# A nanobody against the PIN domain nuclease of a toxin-antitoxin system

The nanobody covers a mixed surface on this PIN domain nuclease. A loop bearing a methionine and two acidic residues lies beside short stretches of strand, and neighbouring helices present nonpolar side chains and arginines.

Target sequence: MGATAYLIDSQALLFAMASPRSLSAKARRIISSMDETLYASAATAYELAYKFRKGKLPGLDKVFVGYEHHVRRVAPLTIPITSEHALTAASLDWHHGDPFDRLIAAQALIEGATVITSDAAMQGFEPLSTLW

Starting nanobody: ELQLVESGGGLVQAGGSLTVSCAASGRTISNYYLAWSRQAPGKERELVAGIFGNGHTFYADTVKGRFTISRDNAKNTLYLQMNSLKPEDTAMYYCAALERFRESQGGGTYYWGQGTQVTVSG

Computed backbone of the complex, before any changes:
Amino acid sequence: MGATAYLIDSQALLFAMASPRSLSAKARRIISSMDETLYASAATAYELAYKFRKGKLPGLDKVFVGYEHHVRRVAPLTIPITSEHALTAASLDWHHGDPFDRLIAAQALIEGATVITSDAAMQGFEPLSTLW
Amino acid sequence: ELQLVESGGGLVQAGGSLTVSCAASGRTISNYYLAWSRQAPGKERELVAGIFGNGHTFYADTVKGRFTISRDNAKNTLYLQMNSLKPEDTAMYYCAALERFRESQGGGTYYWGQGTQVTVSG
């Protein structure tokens, strides 16, 4: 069996860094093992920094001091956003309009990764492999 | 406690090859994400290559096709084979290991070696 790659979404990454009891048992197992290939997305950095700047992430100041350091302790690799990812995200046959979710979904489809997500919209997008 | 010691650095001509090694002690490396990072003078440390416990590898775009990361769990050693070296590859090369996620810390622990210098002359 080829290695299953995982891509952690923005909310699951926040849970891992700041509220790990909110992670499912399955997500915790994958994140903890380091046996599995685990990515974060550069889209998550933008999404979380944007929400933090807008005051939508109270109590998470420490996460944004040295953000990359904190993320690498959960997911050692981050997928950059390429034009291919952006063009794919724009063209997804998916009514969900959140640009960050669309970028993460596109990255997962292109990379053949399973998205670790508690988000019902992501879980409901049929082409996308998800886990929670 | 896990300790990492790099070796094998040196001076090499452009187009040449070099293998750097990272010997681990104190703990076995079998359950760690392992990586090579590098830092050139005046630049930030950058990830060069990584390898997961399941054997999956990652390479920075600047080294793809030229560098190969591997591990030998029996010898408790991580390797980086560097081919077709360029002056831009000149840097201190660091071995890194990420210990498993710990909920109390919101992440795992990184262990770093002291580095081995690789210098590529044109």

Numbering is sequential along each chain and follows no antibody scheme. Structures and binding effects alike are computed, so they are plausible estimates and not measurements. Each step applies substitutions to the reference, the best design so far, and is judged against it.

At the start, the binder's CDR2 lies along target M34 to T37 and reaches P76 and L77, while CDR3 spans the target helices around A16, S32 and R73.

## CDR2 and CDR3 across the site

Step 1, G53R/H56A/L98K/Q105L, gives a poorer predicted binder. In the reference, binder G53 hydrogen-bonds backbone to backbone with target M34, H56 bonds to target T37, L98 rests on target M34 and P76, and Q105 bonds to target R73. The variant cannot be placed reliably, and no single substitution can be blamed.

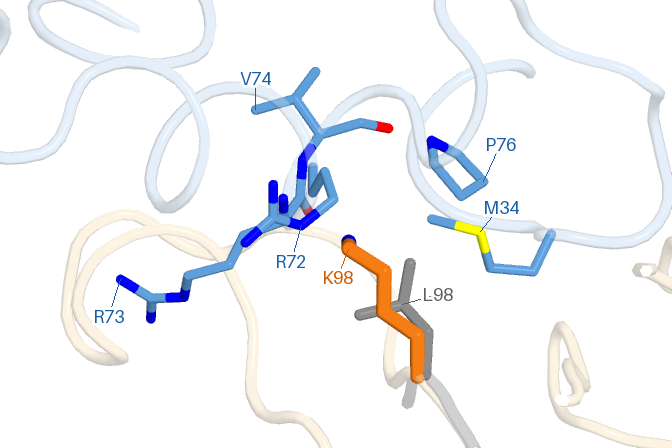
L98K overlaid on the reference pose near target M34, R73 and P76, with the old side chain gray, the new one orange and target residues blue. These views use one predicted model apiece and draw its polar contacts as dashes; some don't hold up in repeat predictions, and the text doesn't count them.

With F52P in step 2, the modelled interaction gets weaker. Binder F52 lies against target E36, T37, P76 and L77. Proline has no dependable modelled position, but it probably covers less of this patch and may distort the CDR2 backbone.

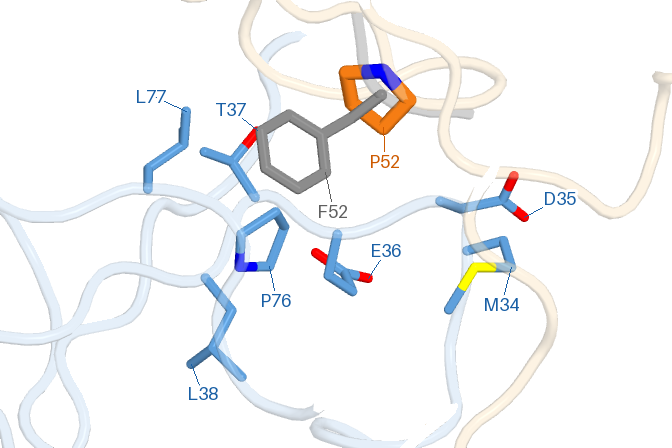
F52P beside target E36, T37, P76 and L77.

Step 3, F101L, is predicted to bind far worse. The ring of binder F101 sits among target A16, I31, S32 and V74, a largely nonpolar patch. Leucine is also nonpolar, and without a trustworthy pose the contacts do not explain the drop.

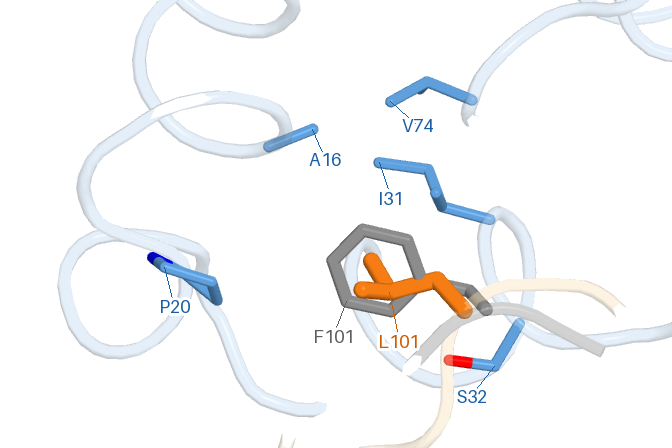
F101L with target A16, P20, I31, S32 and V74.

Predicted binding is much weaker for F52V/G53S/R100K/E103Q in step 4. The set removes the binder's F52 ring and the charge with which E103 pairs with target R28. It also alters G53, beside target M34, and the marginal R100. The resulting placement is uncertain, and the effects cannot be separated.

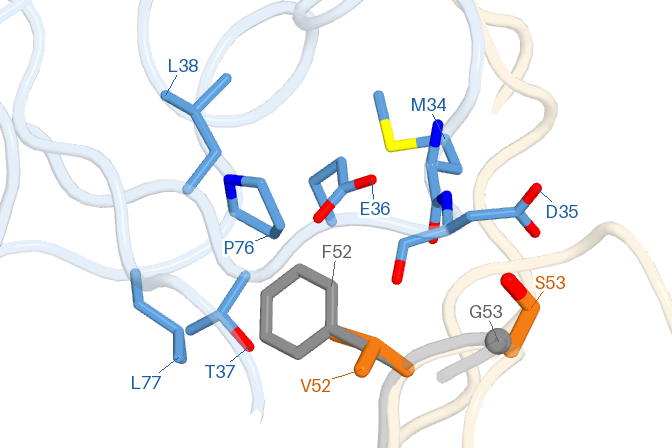
F52V and G53S overlaid on the reference pose, with target M34 to L38, P76 and L77.

Step 5, F101T, yields a better predicted binder and becomes the reference. Threonine gives up the ring's packing and only grazes target S32. Elsewhere, binder N31 and Y32 settle against target M34, and N54 gains a hydrogen bond to target T37. The binder also loses the G53 bond to target M34, and the packing of F52 and N54 against target E36 and D35, respectively. The gain may reflect a shift in how the binder sits, since threonine's own contacts do not account for it.

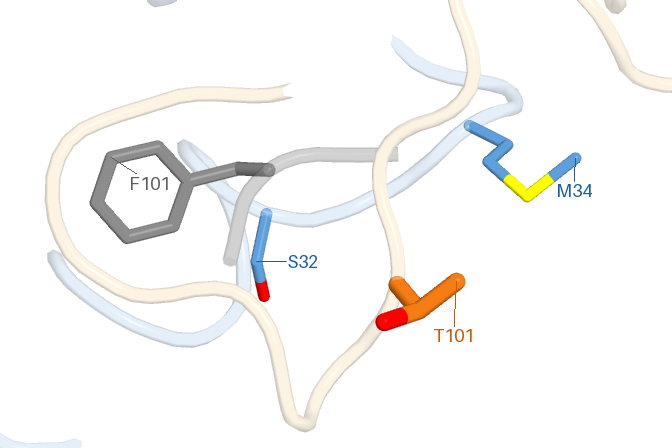
F101T near target S32 and M34, with the previous binder overlaid on the new pose.

## Around target M34 and P76

Y33Q/F52W/N54L/G106A, step 6, is expected to be a much weaker binder. In the reference, binder Y33 and F52 both touch target P76, N54 hydrogen-bonds to target D35 and T37, and G106 skims the target helices. No clear pose emerges. Disturbed aromatic packing and the loss of a polar side chain are both possible causes.

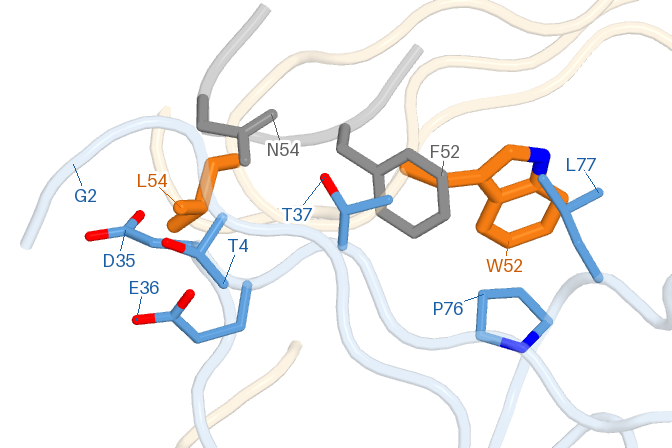
F52W and N54L overlaid on the reference pose, near target D35, E36, T37, P76 and L77.

In step 7, G53L/N54S/G106N/G107T makes the modelled interaction far weaker. Besides shortening N54, it replaces binder glycines that lightly touch the target, G53 at target M34 and D35, and G106 and G107 near target A16 and V74. Added side chains might crowd these approaches or restrict the loops, though the variant's contacts are unresolved.

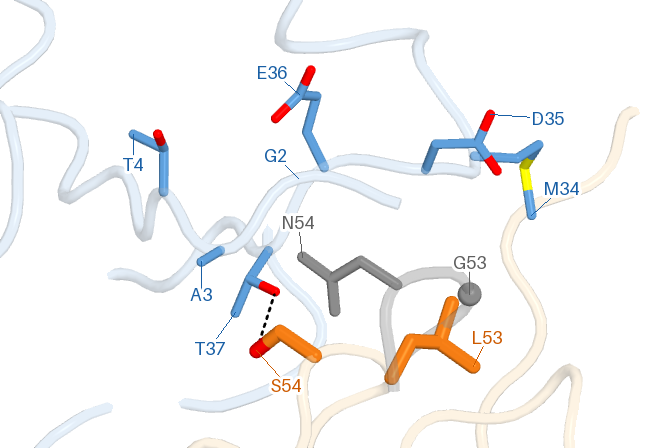
N54S and G53L beside target T4 and M34 to T37.

L98K alone, in step 8, is predicted to bind much worse. Binder L98 rests against target P76, and the lysine variant finds no convincing position. A charge is probably costly at this nonpolar contact, especially with target R72 and R73 nearby. It may also have contributed in step 1.

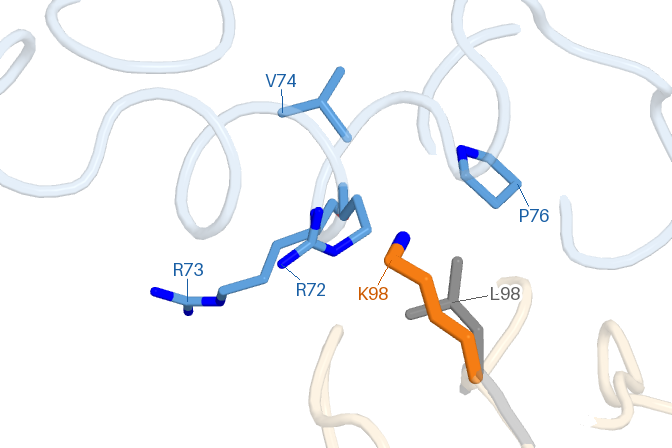
L98K overlaid on the reference pose, with target R72, R73, V74 and P76.

## The acidic loop and the adjoining strands

Step 9, G53R/N54R/F58Y/T101F, produces a far better predicted binder, and all four substitutions pass into the new reference. Where glycine made little contact, binder R53 lies along target M34 and D35, hydrogen-bonds to the backbone of target S33 and M34, and forms a salt bridge with D35. Binder R54 keeps the backbone bond to target D35 and adds salt bridges to D35 and E36.

Binder Y58 touches target L77 as phenylalanine did, and the restored F101 meets target A16, P20, I31 and S32. Target M34 now contacts binder Y33 and F52 in place of N31 and Y32. Charge pairing with the acidic loop is a likely source of the gain, but this step isolates no substitution.

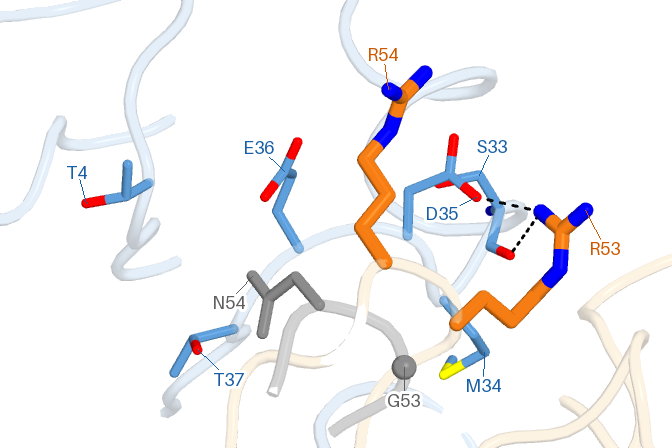
N54R and G53R with target S33, M34, D35, E36 and T37.

Predicted binding becomes far weaker with R53Y/R54Y/H56G/F101S in step 10. Tyrosines cannot replace the arginines' salt bridges, glycine removes the binder H56 side chain that touches target T4 and bonds to E36, and serine lacks the F101 ring. Any of these could matter, and the new arrangement is too uncertain to interpret.

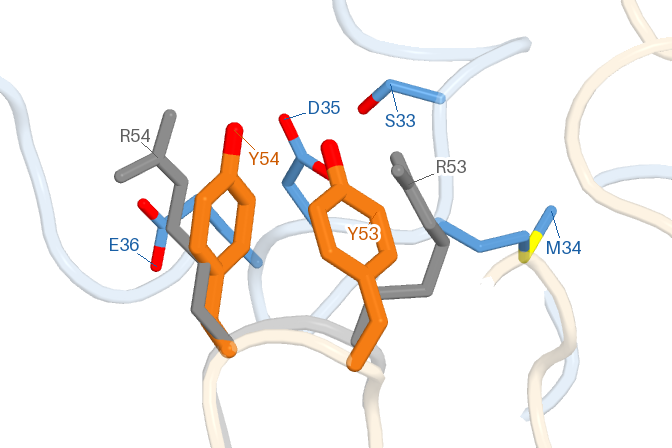
R53Y and R54Y overlaid on the reference pose, beside target S33 to E36.

Step 11, F52V, is a much poorer predicted binder. Binder F52 spans target M34, E36, T37, P76 and L77, whereas valine reaches only D35 and E36. Binder R54 also loses its backbone bond to target D35, and H56 its packing against target E36. The ring appears to bridge the acidic loop and the nonpolar patch while supporting its CDR2 neighbours.

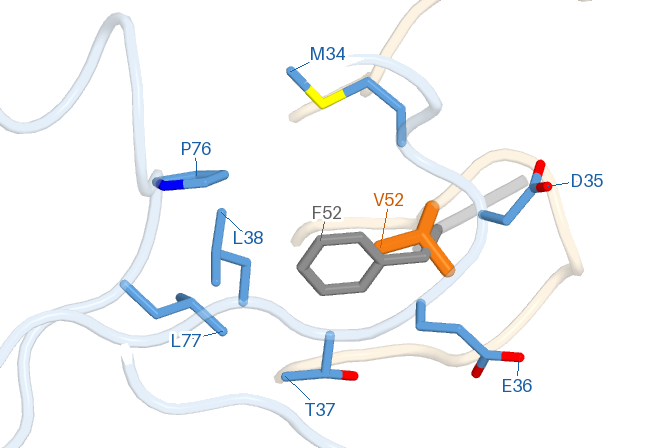
F52V among target M34 to L38, P76 and L77.

For F52V/R54D/Y58D/Y110F in step 12, the modelled interaction gets much weaker. Aspartates replace binder R54, which faces acidic target D35 and E36, and Y58, which covers target L77. Binder Y110, hydrogen-bonded to the backbone of target R72, loses its hydroxyl. No reliable pose results, and since F52V alone is very costly, the others' share is unknown.

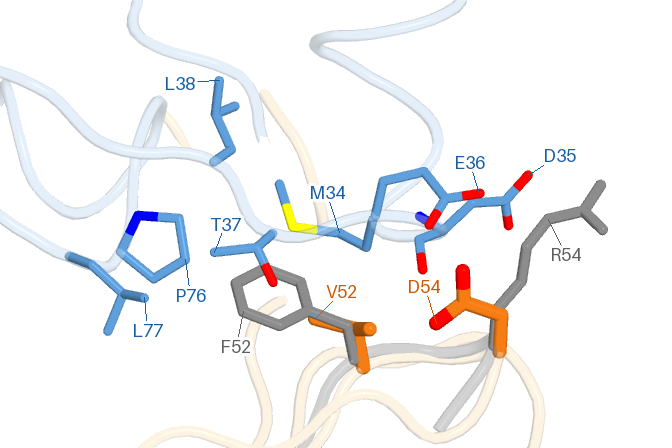
F52V and R54D overlaid on the reference pose, near target D35, E36, P76 and L77.

## CDR3 at the R73 helix

G108A, step 13, is expected to be a far weaker binder. The backbone of binder G108 hydrogen-bonds to target R73, including to its backbone. The variant's placement is unclear, but so close an approach may leave no room for a methyl group, or may need a conformation that favors glycine.

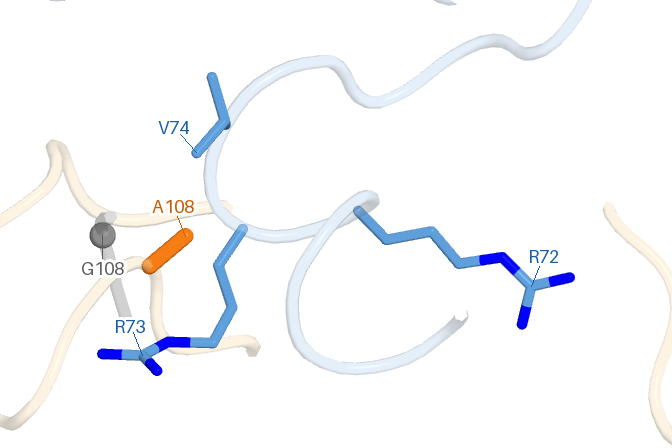
G108A overlaid on the reference pose, with target R72, R73 and V74.

Step 14, G107I, is predicted to bind much worse. Isoleucine packs against target R73 and V74, which glycine only brushes, but binder F101 loses its packing with target A16 and P20. The added bulk seems to make a local contact at the expense of the fit elsewhere in CDR3.

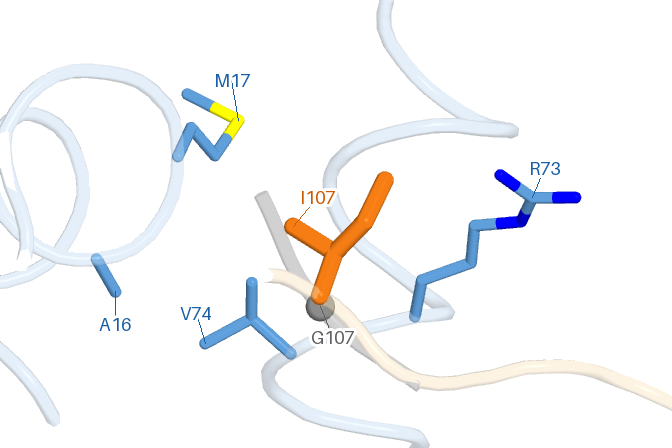
G107I near target A16, M17, R73 and V74.

## CDR2 at D35 and E36

With R54H in step 15, predicted binding is weaker. Histidine retains the backbone bond and packing with target D35 and hydrogen-bonds to target E36, but the salt bridges disappear. Because histidine is shorter and mostly neutral, this single substitution suggests that arginine's charge and reach matter here.

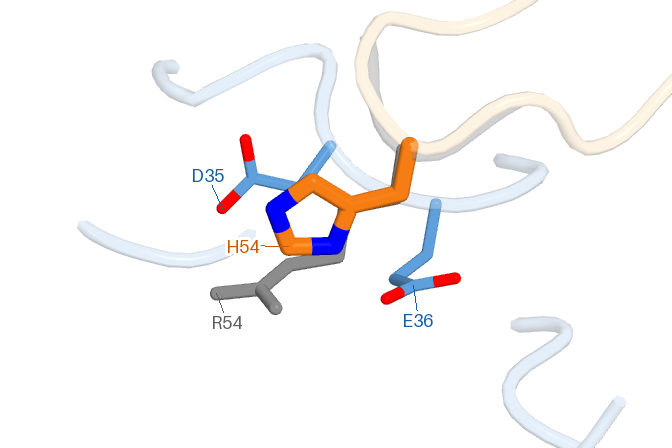
R54H beside target D35 and E36.

Step 16, F52H, gives a far poorer predicted binder. The binder's phenylalanine touches nonpolar target M34, P76 and L77 as well as E36 and T37, while the histidine variant has no well-defined pose. A smaller, more polar ring is probably a poor match for this surface.

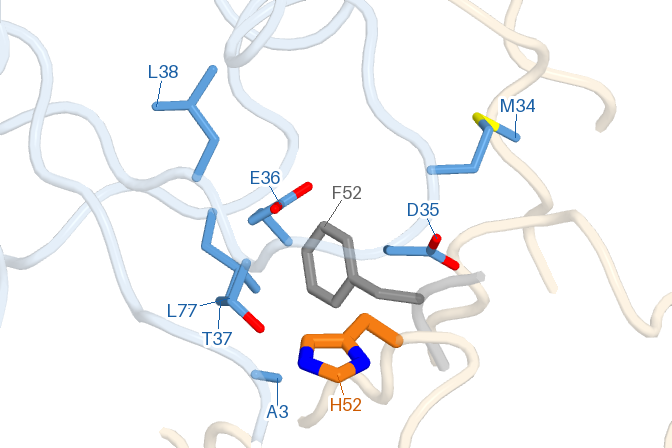
F52H with target M34 to L38 and L77.

## What the target wants from a binder

The best design overall is that of step 9. It differs from the start by G53R/N54R/F58Y and is predicted to bind far better, with a confidently modelled interface.

Final nanobody: ELQLVESGGGLVQAGGSLTVSCAASGRTISNYYLAWSRQAPGKERELVAGIFRRGHTYYADTVKGRFTISRDNAKNTLYLQMNSLKPEDTAMYYCAALERFRESQGGGTYYWGQGTQVTVSG

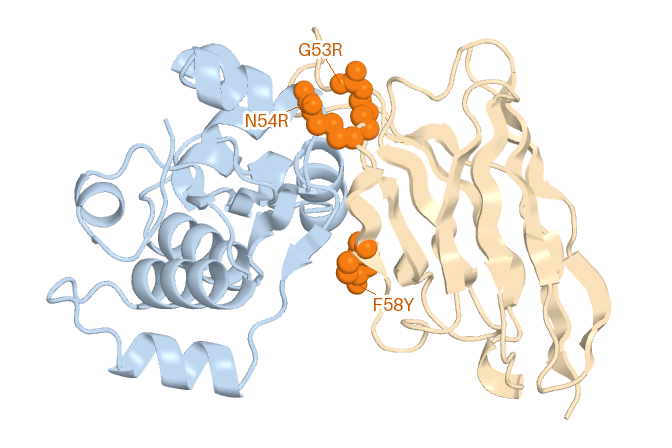
The whole final complex, with the target pale blue, the binder pale orange and side chains that differ from the start as orange spheres.

The predictions favor long, positive side chains at binder positions 53 and 54, facing target D35 and E36, although only R54 is tested alone. Beside them they favor a nonpolar centre, with binder F52 and L98 over target M34 and P76. Binder Y33, H56, Y58 and Y110 add surrounding contacts, but their separate contributions are untested.

Along the target's R73 helix, the predictions favor glycine at binder positions 107 and 108. Position 101 follows no simple rule: phenylalanine covers the helical patch in the best design, yet in the starting background threonine ranks above it and leucine far below.

The changes to avoid, on these predictions, are a smaller or more polar residue at binder position 52, lysine at 98, loss of the positive charge at 54, and added bulk at 107 or 108.